The target is a DUF2288 domain-containing protein from Myxococcota, and the sequence used here may be just one domain of it.

Target sequence: MSLREKLEAEVLPATWAALEPHARRNALFVVAEGTELVDAAVAVASDDQETVGRWIQDTTIRRPTLDEVTAWDEAPVAFYAIIVQPFVLCRPIG

Starting minibinder, 86 residues: SIADLLTEEEIRQVRERFKRQFEGYKGISKEDAFDYFETLFAIKGIEASDEEIEELIDRFLEDFGDNEISPPPLRVRRYLREKAAQ

Folding the sequences together gives this model.
């Protein structure tokens, strides 16, 4: 079973309440539309510096913005999330 | 205790997740393992005490014995931590 297939099995639905502490600890990253959450997880887990570096530079992988955190605190949404220790990668559902 | 919180099948499933998460690690700390389970259980909605999480970790480390678990290369993770701190 490939690393990607293994990580697909690790994707979990998550509430904002579960993710908010990780955002506060600067350990939560949002994966932008156009890149699959599992592909981001594979790149981080395999220490793919070129791919992750590119994605950080073009904001494909980014921190939640202050506006996003404020909005989710007031009107929580659901996420797909995957733990790639010590970080959590996520994408809002919908 | 962890046996009151999870069935043996659930413990086995969590152990497999732990193995996948830390596959290739060389020397994982109890702190890293604790943080992982705290995160996992929060996401899954499982209320576990610190003592129950520690019990689970001790059980899993018993299975590993003397085996060395190589940490993944940390350069991407260090880079992400630096960018998160901005």
């Amino acid at each position: 079973m490939s690393l990607r297939e293994k990580l697909e099995a690790e994707v979990l639905p998550a509430t904002w309440a579960a993710l908010e502490p990780h955002a506060r600890r600067n350990a939560l990253f949002v994966v932008a539309e156009g890149t699959e959450l599992v592909d981001a997880a594979v790149a981080v887990a395999s220490d793919d510096q070129e791919t992750v570096g590119r994605w950080i530079q073009d904001t494909t992988i980014r921190r939640p913005t202050l506006d996003e955190v404020t909005a989710w605190d007031e009107a929580p949404v659901a996420f797909y999330a995957i733990i790639v220790q010590p970080f959590v990668l996520c994408r809002p559902i919908g | 205790s962890i046996a009151d919180l999870l069935t043996e099948e659930e413990i086995r499933q969590v152990r497999e997740r732990f193995k996948r998460q830390f596959e290739g690690y060389k020397g994982i700390s109890k702190e890293d393992a604790f943080d992982y389970f705290e995160t996992l259980f929060a996401i899954k909605g499982i209320e576990a005490s610190d003592e129950e999480i520690e019990e689970l970790i001790d059980r899993f480390l018993e299975d590993f014995g003397d085996n060395e678990i190589s940490p993944p290369p940390l350069r991407v993770r260090r880079y992400l931590r630096e960018k998160a701190a901005q």

The site on the target includes nonpolar strand residues such as Leu12, Phe29, Ile83 and Phe87, along with helices bearing Glu10, His22, Val52 and Ile56 and loops bearing Asp47 and Gln85. All structures and binding outcomes here are computed; none has been measured. Each design is compared with the working design, the best obtained so far.

## Design 1: position 22

Mutating phenylalanine 22 to tyrosine, in the binder's first helix, is predicted to impair binding. Phe22 rests against target Gln85, whereas the variant cannot be placed reliably on the target. The added hydroxyl may be hard to accommodate there, and phenylalanine stays.

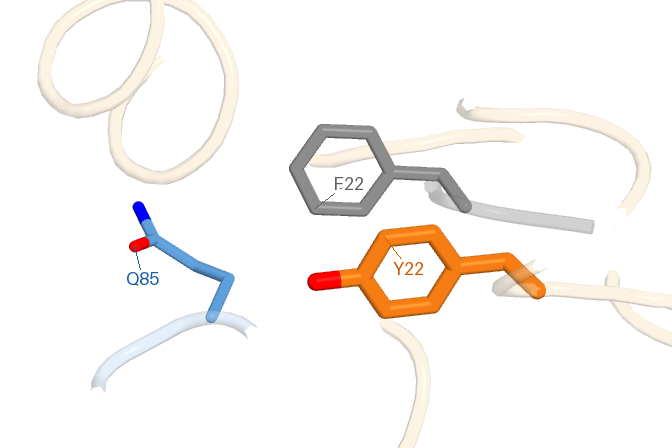
Phenylalanine 22 to tyrosine, overlaid on the earlier pose near target Gln85, with the old side chain gray, the new one orange and the target blue. Only one of the repeated predictions is pictured each time, with dashes for its possible hydrogen bonds; the description keeps to bonds found in a majority of the models.

## Design 2: position 43

With isoleucine 43 changed to valine in the second helix, the modelled interaction gets weaker. Ile43 fits against target Leu12, Ala14 and Ile83, but the variant's placement is uncertain. Valine is one carbon smaller and probably fills this nonpolar patch less well, so isoleucine is retained.

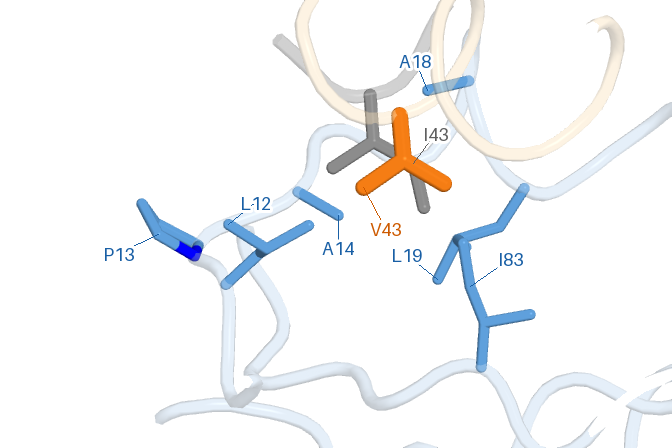
Isoleucine 43 to valine, with target Leu12, Ala14, Leu19 and Ile83.

## Design 3: positions 30 and 74

Lysine 30 to arginine, in the second helix, and leucine 74 to proline, in a loop, are together computed to be favorable. Position 30 has no lasting target contact with either residue, and position 74 only grazes target Asp47 before and after.

Elsewhere, binder Arg75 gains a backbone hydrogen bond to target Asp47, binder Pro73 loses contact with that residue, and binder Asp32 loses its backbone hydrogen bond to target Gln85. Proline may help shape the loop, but the two mutations cannot be separated. Both enter the working design.

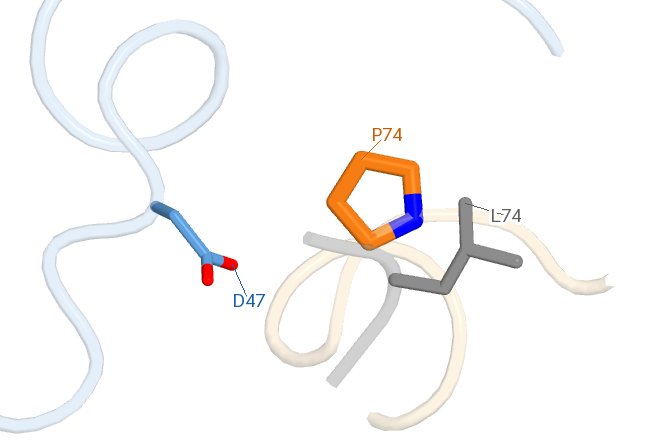
Leucine 74 to proline, beside target Asp47.

## Design 4: position 39

The design carrying threonine 39 to phenylalanine ranks far lower and is set aside. Thr39, on the second helix, lies against target His22 and Ile83. No dependable binding arrangement emerges with phenylalanine, suggesting that the ring is too large for this space.

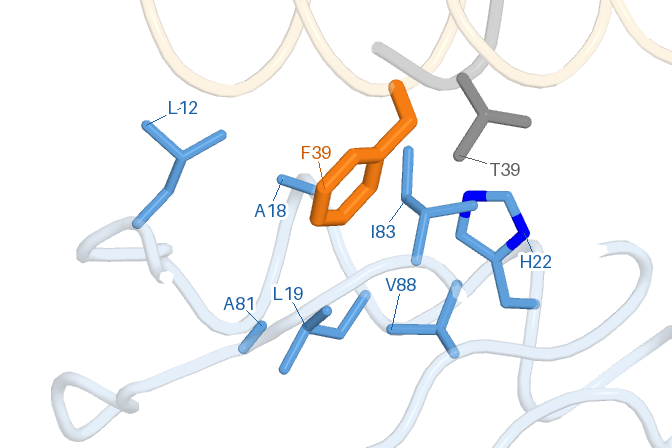
Threonine 39 to phenylalanine, among target Leu19, His22, Ile83 and Val88.

## Design 5: position 73

Changing proline 73 to leucine leaves predicted binding about the same. Neither residue at this loop position holds a consistent contact with the target in this comparison. The working design keeps proline.

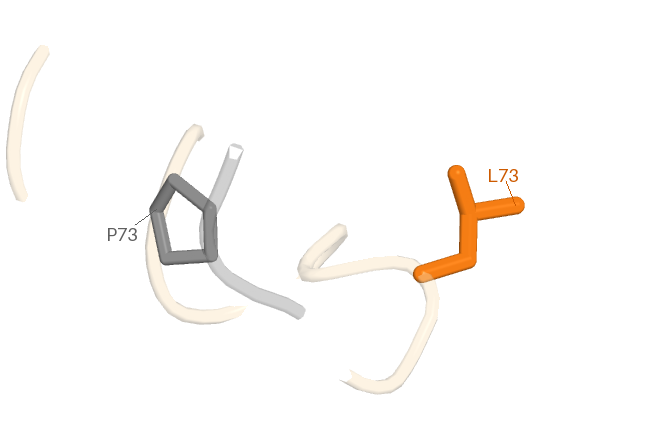
Proline 73 to leucine, with the earlier binder overlaid on the new pose and no target residue close enough to draw.

## Design 6: position 16

Glutamate 16 to alanine is computed to be roughly neutral and is not adopted. Although the position belongs to the first helix, neither side chain steadily engages the target, which may explain why removing the charge matters little.

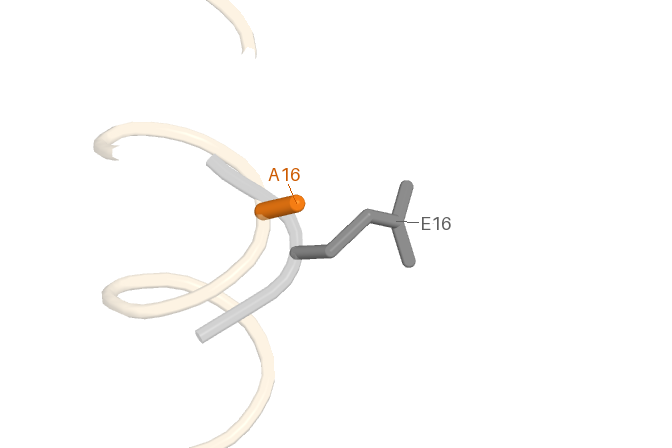
Glutamate 16 to alanine, with no target residue near enough to show.

## Design 7: positions 39 and 75

Combining threonine 39 to serine with arginine 75 to threonine gives a design that is inferior by the score. Serine lacks threonine's methyl group and only brushes target His22 and Ile83. In the fourth helix, Thr75 preserves the backbone hydrogen bond to target Asp47 but loses arginine's packing against target Gln49. Either loss could contribute, and neither mutation is kept.

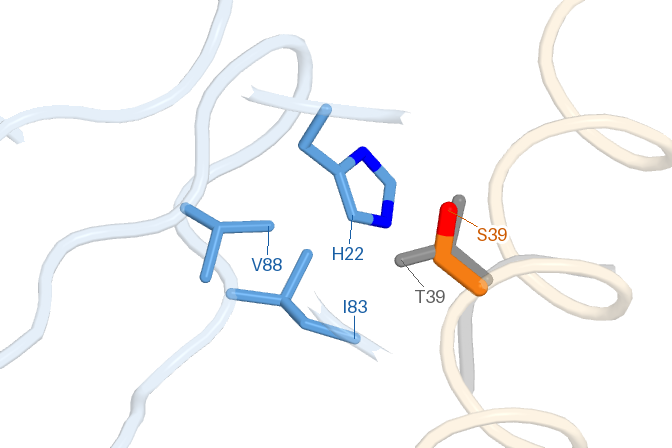
Threonine 39 to serine, with target His22, Ile83 and Val88.

## Design 8: position 40

Mutating leucine 40 to glutamate is predicted to impair binding severely. Leu40 extends from the second helix onto target Ile83, while the variant finds no reliable position. The likely cost is pressing a charged, water-loving group against a hydrocarbon side chain. Leucine stays.

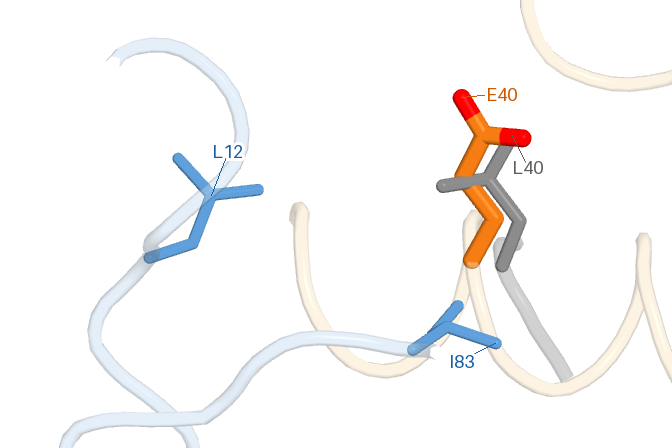
Leucine 40 to glutamate, near target Leu12 and Ile83.

## Design 9: position 25

The modelled interaction gets much weaker on changing tyrosine 25 to aspartate. In the working design, this loop tyrosine hydrogen bonds to the backbone of target Gln85; the variant yields no trustworthy complex. Aspartate is much shorter and normally cannot donate a side-chain hydrogen bond, so it probably cannot replace that link. Tyrosine is retained.

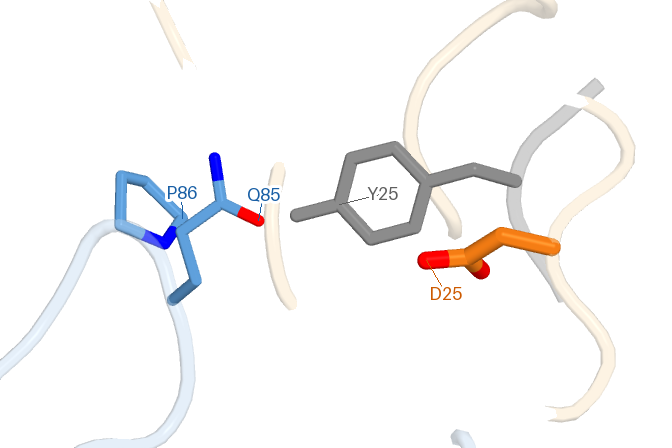
Tyrosine 25 to aspartate, near target Gln85 and Pro86.

## Design 10: positions 47 and 73

Two binder loop mutations, glutamate 47 to aspartate and proline 73 to leucine, leave the ranking essentially unchanged. Binder position 47 has no persistent target contact in either form. Leu73 now leans on target Pro86, a contact that proline lacks, yet the pair brings no net benefit and is not carried forward.

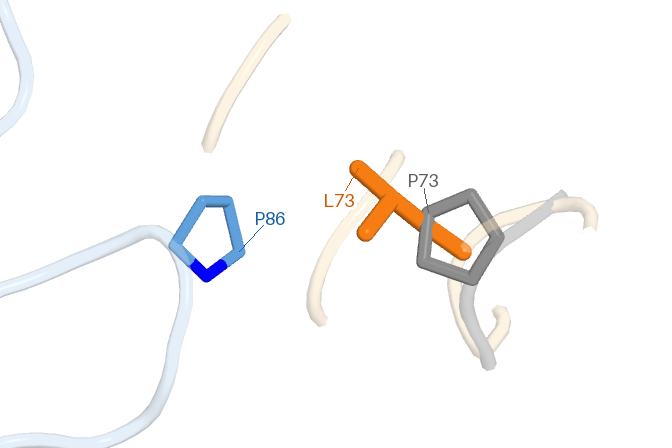
Proline 73 to leucine, beside target Pro86.

## Design 11: positions 28, 42, 67 and 73

Isoleucine 28 to valine, alanine 42 to glycine, asparagine 67 to valine and proline 73 to leucine are together predicted to improve binding greatly. Loop positions 28 and 67 make no sustained target contact before or after, and position 42, in the second helix, continues to skim target Ala18.

Leu73 again meets target Pro86, but the same contact accompanies no gain in Design 10. The contacts therefore do not explain the improvement, and no single mutation can be credited. All four join the working design.

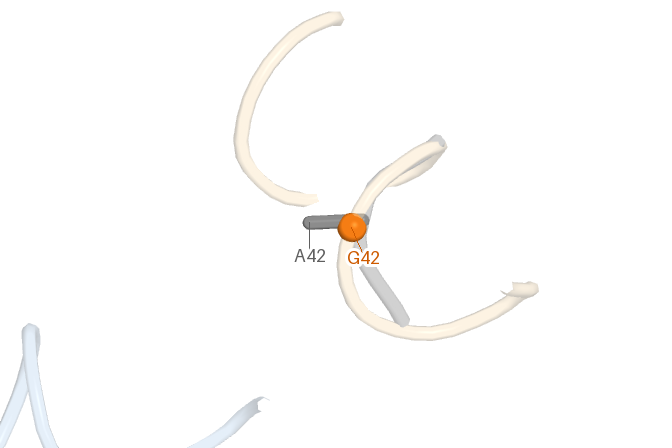
Alanine 42 to glycine, with no target residue within drawing distance.

## Design 12: positions 17 and 21

Arginine 17 to lysine with glutamine 21 to lysine, both in the first helix, is computed to be highly unfavorable. Arg17 lies against target Glu10, while Gln21 touches target Ile83 and hydrogen bonds to the backbone of target Ile83 and Gln85. The variant has no well-defined placement.

A glutamine amide can both donate and accept hydrogen bonds, whereas charged lysine only donates. This could account for the loss, although position 17 may share responsibility. Both mutations are discarded.

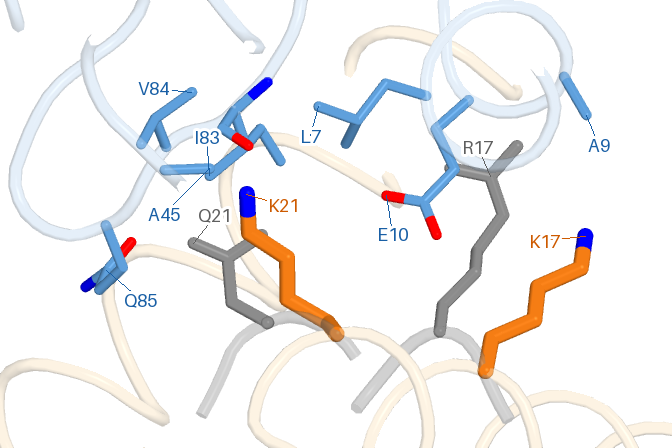
Arginine 17 to lysine and glutamine 21 to lysine, overlaid on the earlier pose near target Glu10, Ile83 and Gln85.

## Design 13: positions 20, 36, 77 and 84

A design combining arginine 20 to methionine, tyrosine 36 to phenylalanine, arginine 77 to glutamine and alanine 84 to phenylalanine ranks far lower. In the first helix, Met20 still touches target Lys6 and Glu10 and adds Leu7, but loses the salt bridge to Glu10. In the second, Phe36 keeps target Ile83 and loses Gln85.

In the fourth helix, Gln77 retains the hydrogen bond to the target's Gln85 backbone and contact with Phe87, while exchanging Val44 for Pro86. Phe84 lies against target Phe29, Ile56 and Arg63, giving up contact with Asn26 and the backbone hydrogen bond to Arg63.

Unmutated binder residues also respond. Arg17 and Arg75 gain salt bridges to target Glu10 and Asp47, respectively, and Arg81 reaches target Phe87, but Gln21 loses its packing and both hydrogen bonds. The losses appear to outweigh the gains, though no individual cause is isolated. The working design stands.

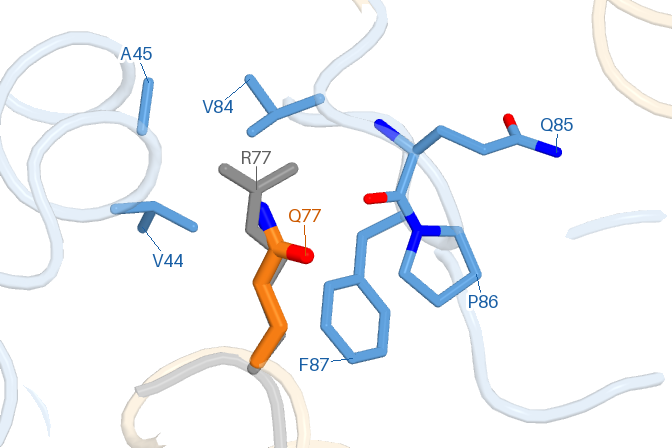
Arginine 77 to glutamine, with target Val44, Gln85, Pro86 and Phe87.

## Design 14: positions 44 and 75

Predicted binding hardly changes when lysine 44 to threonine is paired with arginine 75 to threonine. Thr44, in the second helix, maintains contact with target Leu12. Thr75 keeps the backbone hydrogen bond to target Asp47 and, this time, the packing against Gln49. Binder Arg81 gains contact with target Phe87.

This tolerance hints that Ser39 is the costlier mutation in Design 7, although the surrounding sequences differ. Neither threonine is adopted.

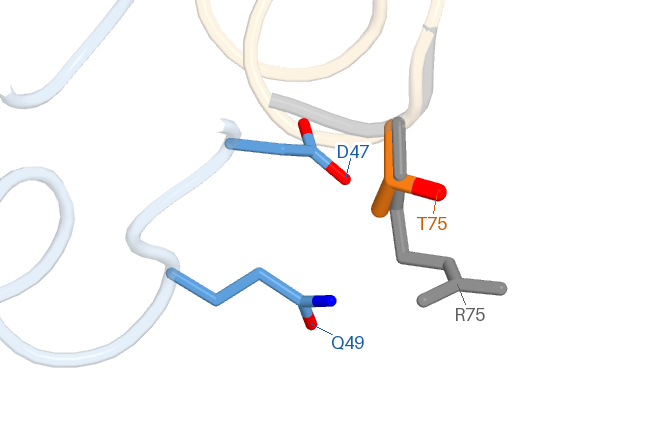
Arginine 75 to threonine, beside target Asp47 and Gln49.

## Design 15: position 80

On mutating leucine 80 to arginine, the modelled interaction gets far weaker. Leu80 projects from the fourth helix into a cluster of target Phe29, Val44, Val52, Ile56 and Phe87. The variant cannot be positioned with confidence, plausibly because a long, charged side chain is ill suited to such nonpolar surroundings. Leucine remains.

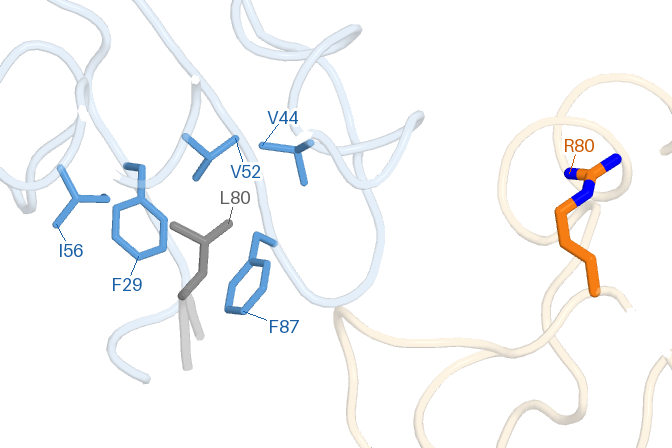
Leucine 80 to arginine, overlaid on the earlier pose among target Phe29, Val44, Val52, Ile56 and Phe87.

## Design 16: position 64

Phenylalanine 64 to glutamate, in the third helix, is superior by the score and is kept. Neither residue is in regular contact with the target, so the contacts offer no explanation. An indirect effect on the binder's fold or charge is possible.

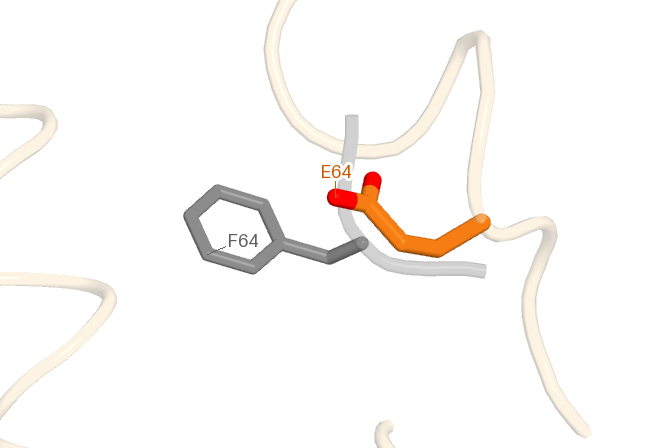
Phenylalanine 64 to glutamate, with no target residue close enough to appear.

## What the predictions favor

Design 16 is the best overall, ranking far higher than the start, with a confidently predicted interface. It carries Val28, Arg30, Gly42, Glu64, Val67, Leu73 and Pro74.

Final sequence: SIADLLTEEEIRQVRERFKRQFEGYKGVSREDAFDYFETLFGIKGIEASDEEIEELIDRFLEDEGDVEISPPLPRVRRYLREKAAQ

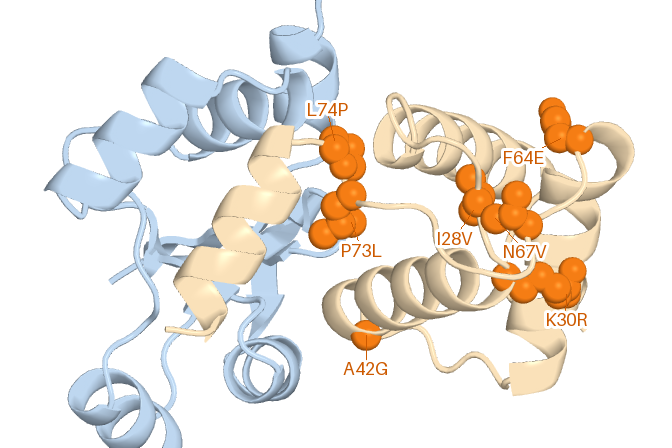
The final complex, with the target pale blue, the binder pale orange and side chains that differ from the start as orange spheres.

The predictions favor well-fitted nonpolar side chains on two target patches. Binder Leu40 and Ile43 cover the area around target Ile83, with compact Thr39 alongside, and binder Leu80 occupies the cluster around target Phe29 and Phe87. They also favor retaining binder Gln21 and Tyr25, whose polar groups reach the target backbone, and Phe22 against target Gln85. Binder Arg20 pairs with target Glu10, and binder Val76 and Arg77 add packing and hydrogen bonds, though these three and Gln21 are not tested singly.

The models disfavor charge at binder positions 40 and 80, a bulky ring at 39, a smaller side chain at 43, an added hydroxyl at 22, aspartate at 25 and paired lysines at 17 and 21. Every predicted gain comes from mutations at the edge of the interface or away from it, so the favored approach is to preserve the central contacts while varying the loops and supporting helical positions.